The target is LYR motif-containing protein 2 from bdelloid rotifers, or possibly one domain of it. The site is a mostly helical surface with nonpolar side chains flanked by charged ones, and the binder is an 80-residue helical minibinder.

Target sequence: MNQLSLKHFIVRSQVVALYRDIMRTLLKIDDQDYRKEMREWARTEFNRCRKLTDLGEIRTQVALGRRHLNELKLTMQMAS

Starting binder: MFFSLEIIIAKIALKLAKQFLKNSPGKDNDDEKKELEKLIDELEKEVDKAAGKNDKKSMKKILKQMEGLLKKLAKLKKKK

A model of the two together, with the target as the first chain:
């Protein structure tokens, strides 16, 4: 695996991990209709992300999403 | 393109924050709870407005305000 392929693999793995964490976080929402709507939206955006080729933009958005999701998870962990 | 992921995370965070406040036993926090509920409602409207206009600058401000909201929610848990 060359260096470019490794960078793509690492970034794609981070996208998948973020997607899984989003889906896990959605399970905490009590409103079933809202939860289903958000799950479908997240799935659509993840699939769009798979088609993108701009590795820099993907890395930037994953980092931002990870930061915000981590802050949310810490707050909700403290709230439970 | 990835603007949608920021919107998704913001909407999840705001929904969970609202859910947390509704579930919080609240006599000691009644005024602060009402203030935070109002802030959540305002942020939900700002997210929808930014999404409709594809306004990334406003979305960055919203995400910063959400960080403050989440810190206030964490403090409410400690008061319980």

All structures and binding outcomes here are computational predictions, and none was measured. Each mutant was compared with the parent, meaning the best design up to that point. Edited positions always belong to the binder.

## Mutant 1: F2P, L5I, E67K

F2 lay against target L52, E57 and Q61, L5 had no steady contact, and E67 sat near the like-charged target E71. Predicted affinity increased, and this became the parent.

P2 made a backbone hydrogen bond to target Q61, I5 reached target F46, and K67 formed a salt bridge with target E71. Added nonpolar contact and relief of charge repulsion are both plausible reasons, though neither was isolated.

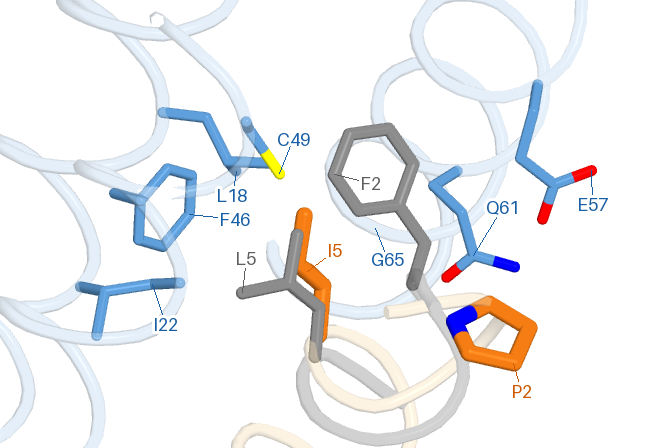
F2P and L5I near target F46, E57 and Q61, with old side chains in gray, new ones in orange and target residues in blue. Throughout, dashed lines are the polar contacts of just the one model drawn; the text goes by what most predictions agree on, which may be fewer bonds.

## Mutant 2: K56R, K77I

K56 only grazed target E57, while K77 rested on target A79 and S80. Predicted affinity stayed about the same, so the parent was kept.

R56 brushed target Q61, and I77 retained the contact with target A79. Neither lysine seems to have contributed much.

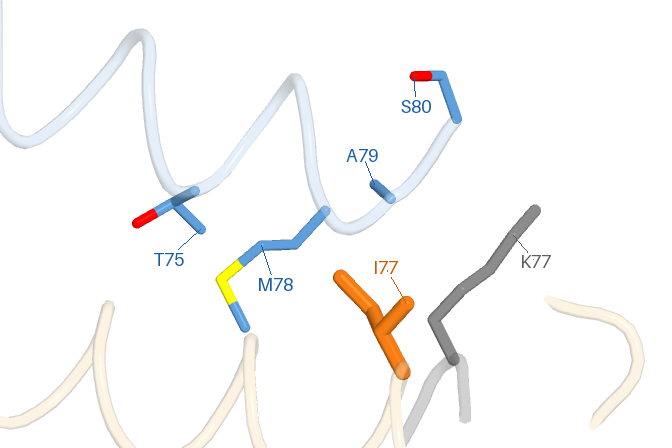
K77I beside target T75, M78, A79 and S80.

## Mutant 3: K11R, K71M, A74K

K11 lay across target M38 and W41, K71 skimmed target T75, and A74 touched target A79. There was no real change in predicted affinity, and the edits were dropped.

R11 kept the same partners, probably because arginine also has a long aliphatic stem. M71 and K74 made little or no contact. Binder K67 lost its salt bridge without an evident net cost.

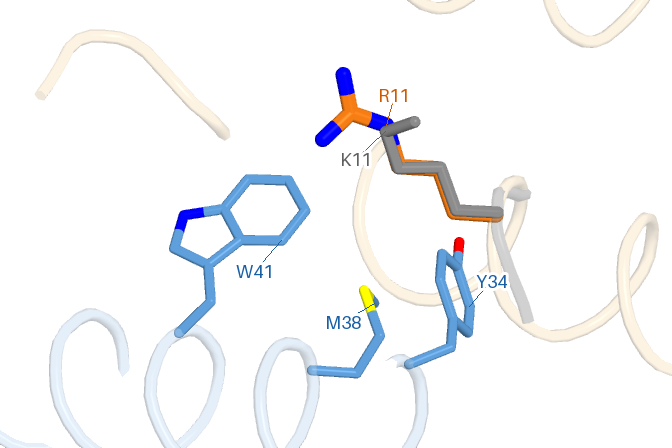
K11R with target Y34, M38 and W41.

## Mutant 4: S4N, I8Y, K67I

S4 hydrogen-bonded to target E45, I8 nestled among target M38, W41, A42 and E45, and K67 paired with target E71. Predicted affinity decreased, and the parent stayed.

N4 kept the hydrogen bond, while I67 could not form the salt bridge. Y8 reached target I22 and bonded to the backbone of target M38. A bulky, polar-tipped ring may have suited this nonpolar spot poorly despite those contacts.

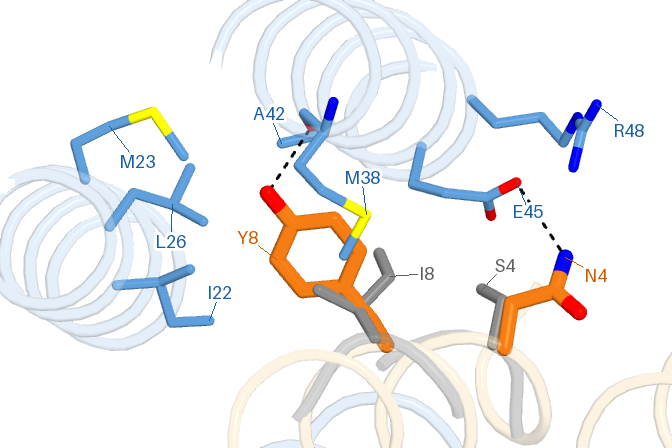
I8Y and S4N near target I22, M38, A42 and E45.

## Mutant 5: M1S, A74V

M1 leaned on target R48, C49 and L52, and A74 on target A79. This pair increased predicted affinity and was carried forward.

S1 hardly touched the target, whereas V74 met target M78. Valine's larger nonpolar surface may have helped, but shortening the terminal side chain could also have mattered.

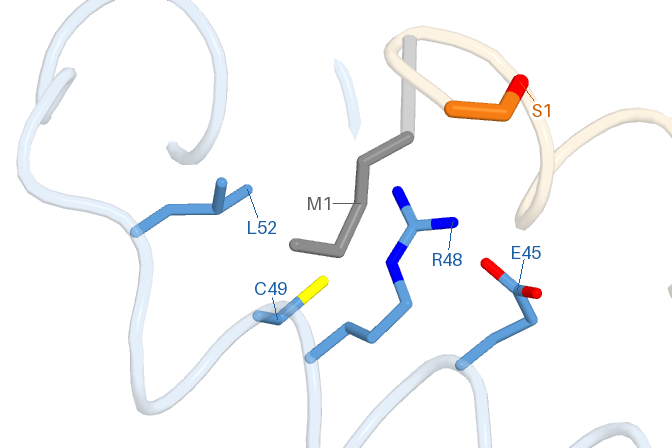
M1S near target E45, R48, C49 and L52.

## Mutant 6: P2G, F3Y, L70K

P2 contacted target E57 and Q61, F3 grazed target Q61, and L70 covered target L72 and T75. The mutant was set aside after predicted affinity decreased.

G2 kept the backbone hydrogen bond, and Y3 remained marginal. K70 traded target L72 for a salt bridge with target E71. An exposed ion pair may have been worth little, and glycine may have loosened the binder's N-terminal loop.

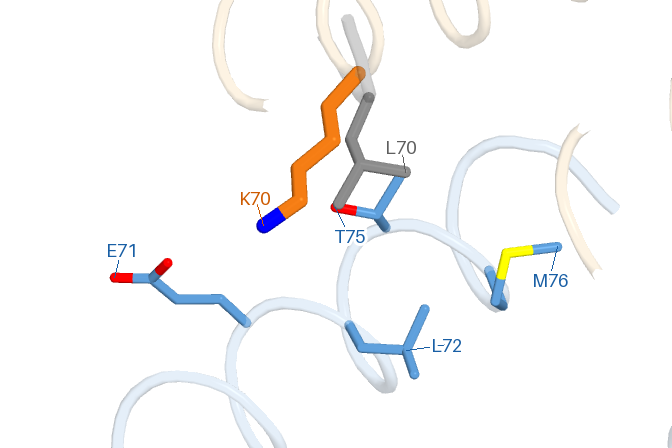
L70K with target E71, L72, T75 and M76.

## Mutant 7: S1R, L16R, Q19H

S1 barely reached target E45 and R48, and L16 lay on target K28 and I29. Q19 hydrogen-bonded to the backbone of target K28 and D30. Predicted affinity decreased sharply, leaving the parent in place.

R1 paired with target E45 but also approached the positive target R48, and binder S4 lost its hold on target E45. R16 brought charge against target K28, I29 and M76, while H19 bonded only to target D30. Misplaced charge and lost backbone bonding could both have contributed.

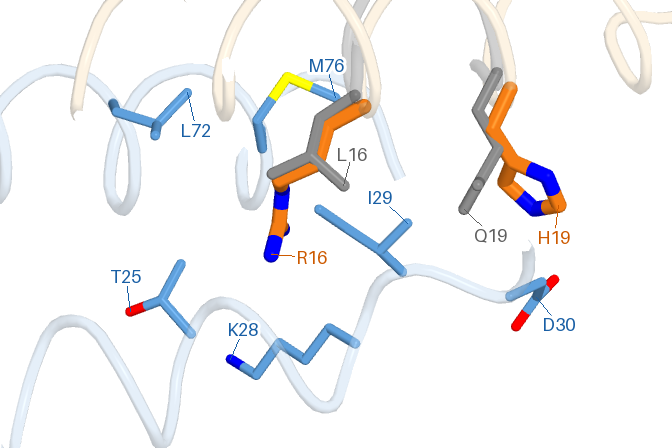
L16R and Q19H near target K28, I29, D30 and M76.

## Mutant 8: S4E, I5T, K11R

S4 bonded to target E45, I5 sat against target L18, F46 and Q61, and K11 against target M38 and W41. A large decrease in predicted affinity followed, and the edits were discarded.

No reliable binding pose emerged. Since K11R had been tolerated in mutant 3, suspicion falls on the others: E4 would put an acid beside target E45, and T5 a hydroxyl into a nonpolar patch.

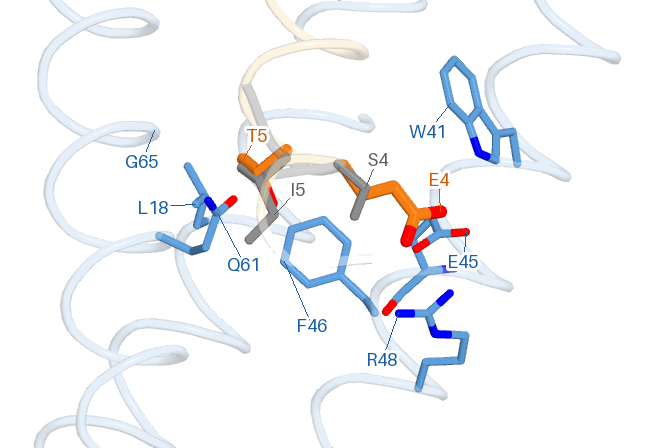
I5T and S4E, laid onto the parent's pose, near target L18, E45 and F46.

## Mutant 9: F3L, A13R

F3 made only glancing contact with target Q61, and A13 faced target L72. Predicted affinity decreased, so neither edit was kept.

L3 had no steady partner. R13 gained a hydrogen bond to target H68 and a salt bridge with target E71, but binder L70 came off target L72. Arginine may have crowded a space better suited to alanine.

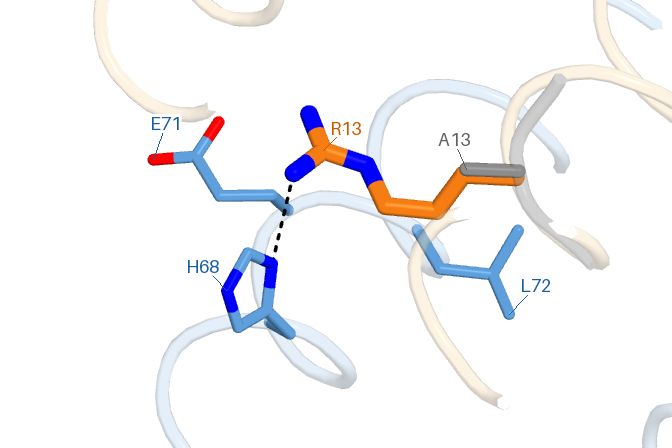
A13R with target H68, E71 and L72.

## Mutant 10: F3Y, N23R, L73K

All three old residues were peripheral, with F3 brushing target Q61, N23 target D30, and L73 target M76. Predicted affinity decreased steeply, and the parent was retained.

R23 formed a salt bridge with target D30, while Y3 and K73 made no steady contact. These contacts do not explain the loss. Possibly L73 had supported the binder's own fold.

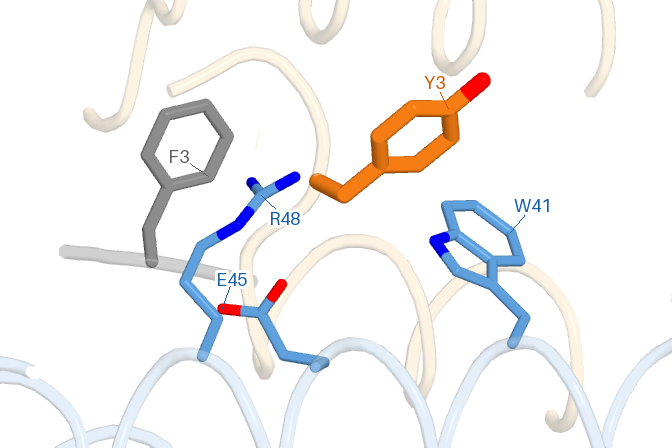
F3Y near target W41, E45 and R48, with the old binder laid onto the new pose.

## Mutant 11: K15R, Q19D, L70E

K15 lay along target I29 and Y34 and paired with target D31. Q19 held the backbone of target K28 and D30, and L70 touched target L72 and T75. The result was a major decrease in predicted affinity, so the parent stayed.

R15 preserved the lysine's contacts, but D19 lost the backbone bonds and E70 sat close to target E71. The new acids are the likelier culprits, as both faced acidic parts of the target.

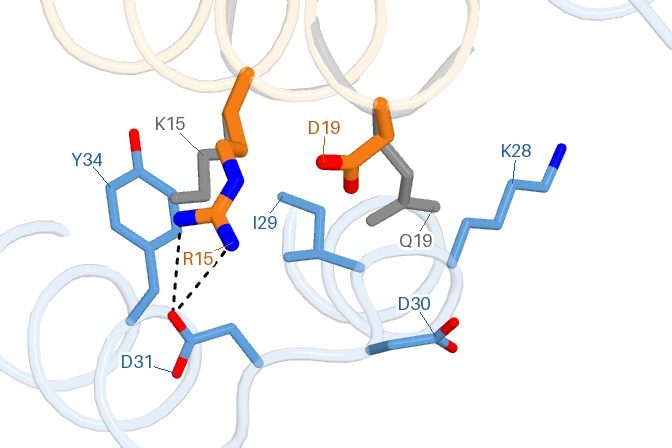
K15R and Q19D along target K28, I29, D30, D31 and Y34.

## Mutant 12: I8L, Q19Y

I8 contacted target M38, W41, A42 and E45, and Q19 bonded to the backbone of target K28 and D30. Predicted affinity decreased greatly, and the pair was rejected.

L8 shifted toward target F46, and binder S4 let go of target E45. Y19 bonded to the backbone of target D30 and D31 but no longer K28. This recurring loss suggests that glutamine fitted the target loop particularly well.

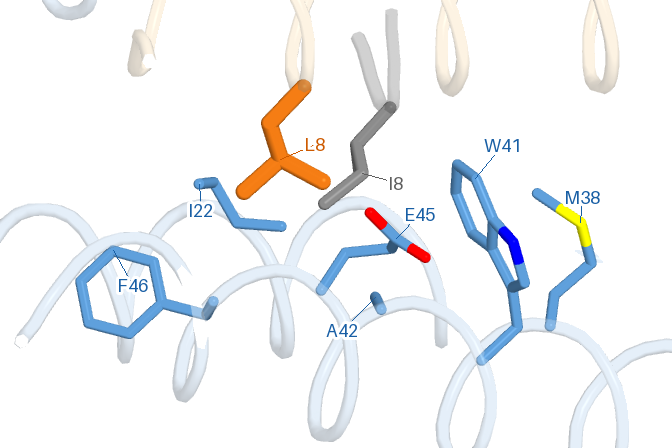
I8L among target M38, W41, A42, E45 and F46.

## Mutant 13: S4N, I7L, I8L, K77A

S4 bonded to target E45, I7 leaned on target W41, I8 lay among target M38, W41, A42 and E45, and K77 touched target A79. Predicted affinity increased, making this the new parent.

N4 made a backbone hydrogen bond with target E45, L7 only skimmed target W41, and A77 stayed on target A79. L8 and binder I9 both reached target I22, which may have improved the central packing. S4N and I8L had each appeared in a mutant that fared worse, so those losses probably depended on the accompanying edits.

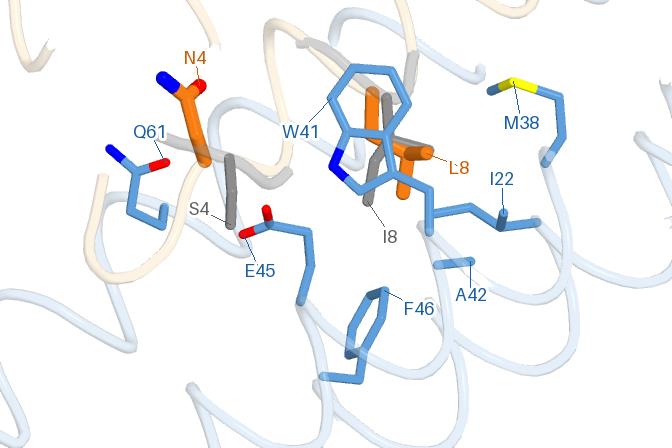
I8L and S4N near target I22, W41, A42 and E45.

## Mutant 14: E6A, A13I, L16N, F20M

E6 touched target L64 and hydrogen-bonded to target H68. A13 faced target L72, L16 contacted target K28, I29 and M76, and F20 met target A79. Predicted affinity decreased drastically, and nothing was carried forward.

The complex could not be modelled with confidence. Plausibly, I13 was too bulky and N16 too polar for this stretch of the interface, though the four edits cannot be separated.

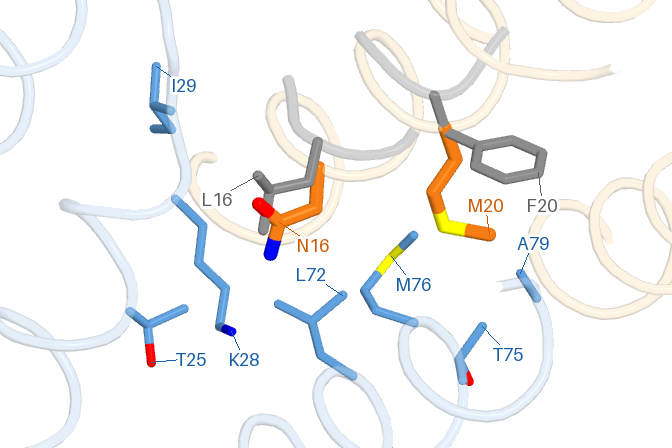
L16N and F20M, laid onto the parent's pose, near target K28, I29, M76 and A79.

## Mutant 15: L63I, L76F

L63 rested on target H68, while L76 had no steady target contact. With predicted affinity essentially unchanged, the parent remained.

I63 kept the same partner and F76 found none, consistent with conservative swaps at the edge of the interface or outside it.

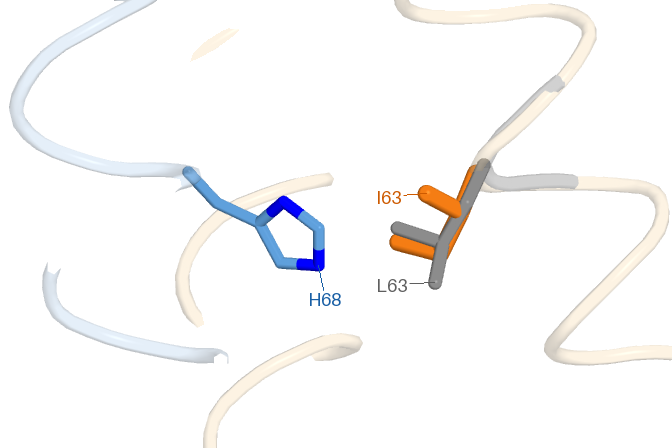
L63I beside target H68.

## Mutant 16: I5H, K11V, A13V

I5 sat on target F46, K11 spanned target Y34, M38 and W41, and A13 faced target L72. These edits brought a large decrease in predicted affinity and were dropped.

There was no dependable pose to inspect. As in earlier mutants, a polar residue at position 5 or a larger one at 13 may have been disruptive. Valine may also have been too short to replace K11.

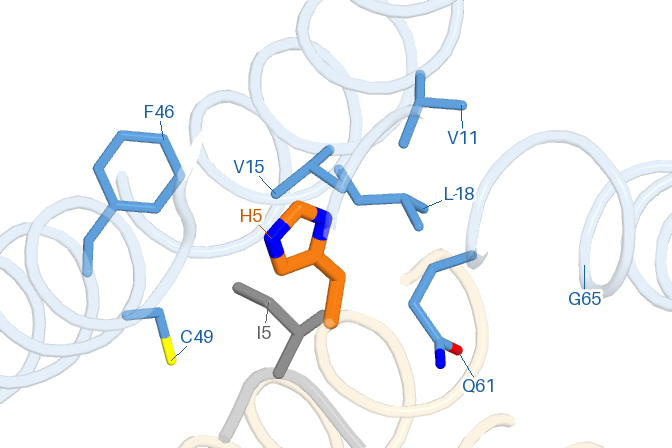
I5H near target L18, F46, C49 and Q61.

## Mutant 17: N4S, L63T, L70Q

N4 made a backbone hydrogen bond with target E45, L63 touched target H68, and L70 touched target T75. Predicted affinity held about level, and the parent was kept.

S4 also bonded to target E45, T63 barely reached target H68, and Q70 stayed on target T75. Leucine therefore appears dispensable at both positions, at least with neutral replacements.

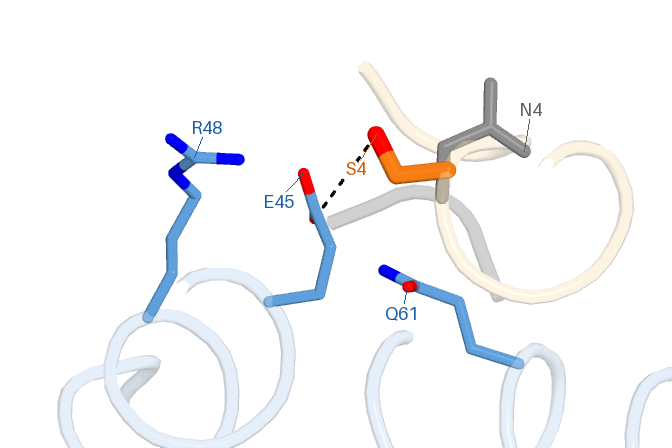
N4S with target E45, R48 and Q61.

## Mutant 18: N4D, E6A, K11F, K15A

N4 bonded to target E45, and E6 to target H68. K11 lay across target Y34, M38 and W41, while K15 formed a salt bridge with target D31. Predicted affinity decreased, and the edits were not adopted.

D4 kept the backbone bond but put an acid near target E45. A6 lost target H68, F11 lost target Y34, and A15 gave up the salt bridge. Several modest losses may have added up.

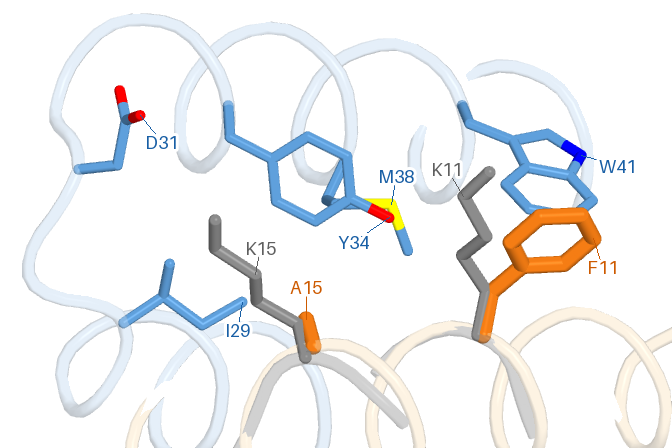
K11F and K15A near target I29, D31, Y34, M38 and W41.

## What this target wants

The best design was mutant 13, carrying M1S, F2P, S4N, L5I, I7L, I8L, E67K, A74V and K77A. Its modelled interface was confident, and its predicted affinity was far above that of the start.

Final binder: SPFNIELLIAKIALKLAKQFLKNSPGKDNDDEKKELEKLIDELEKEVDKAAGKNDKKSMKKILKQMKGLLKKLVKLAKKK

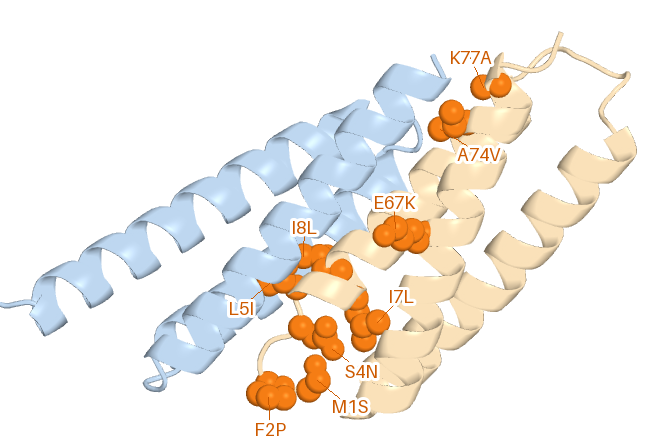
The final complex, with the target in pale blue, the binder in pale orange and side chains that differ from the start as orange spheres.

The predictions favored an aliphatic face on the binder's first helix: I5 on target F46, L8 and I9 around target I22, I12 on target L26 and M38, and L16 on target I29 and M76. A small alanine at 13 suited target L72. Positions 9 and 12 were never varied, and most other preferences are inferred from combined edits.

Around that face, the models favored neutral serine or asparagine at 4 by target E45, glutamate at 6 by target H68, and lysine or arginine at 11 over target W41. They also favored a positive residue at 15 for target D31 and glutamine at 19 for the target loop backbone. The binder's third helix was more forgiving at 63 and 77, and valine at 74 offered contact with target M78.

The predictions argued against polar residues at 5 or 16, tyrosine at 8, anything larger at 13, replacing Q19, charge at 70, and acids facing target D30, E45 or E71. A new salt bridge was no guarantee of higher predicted affinity.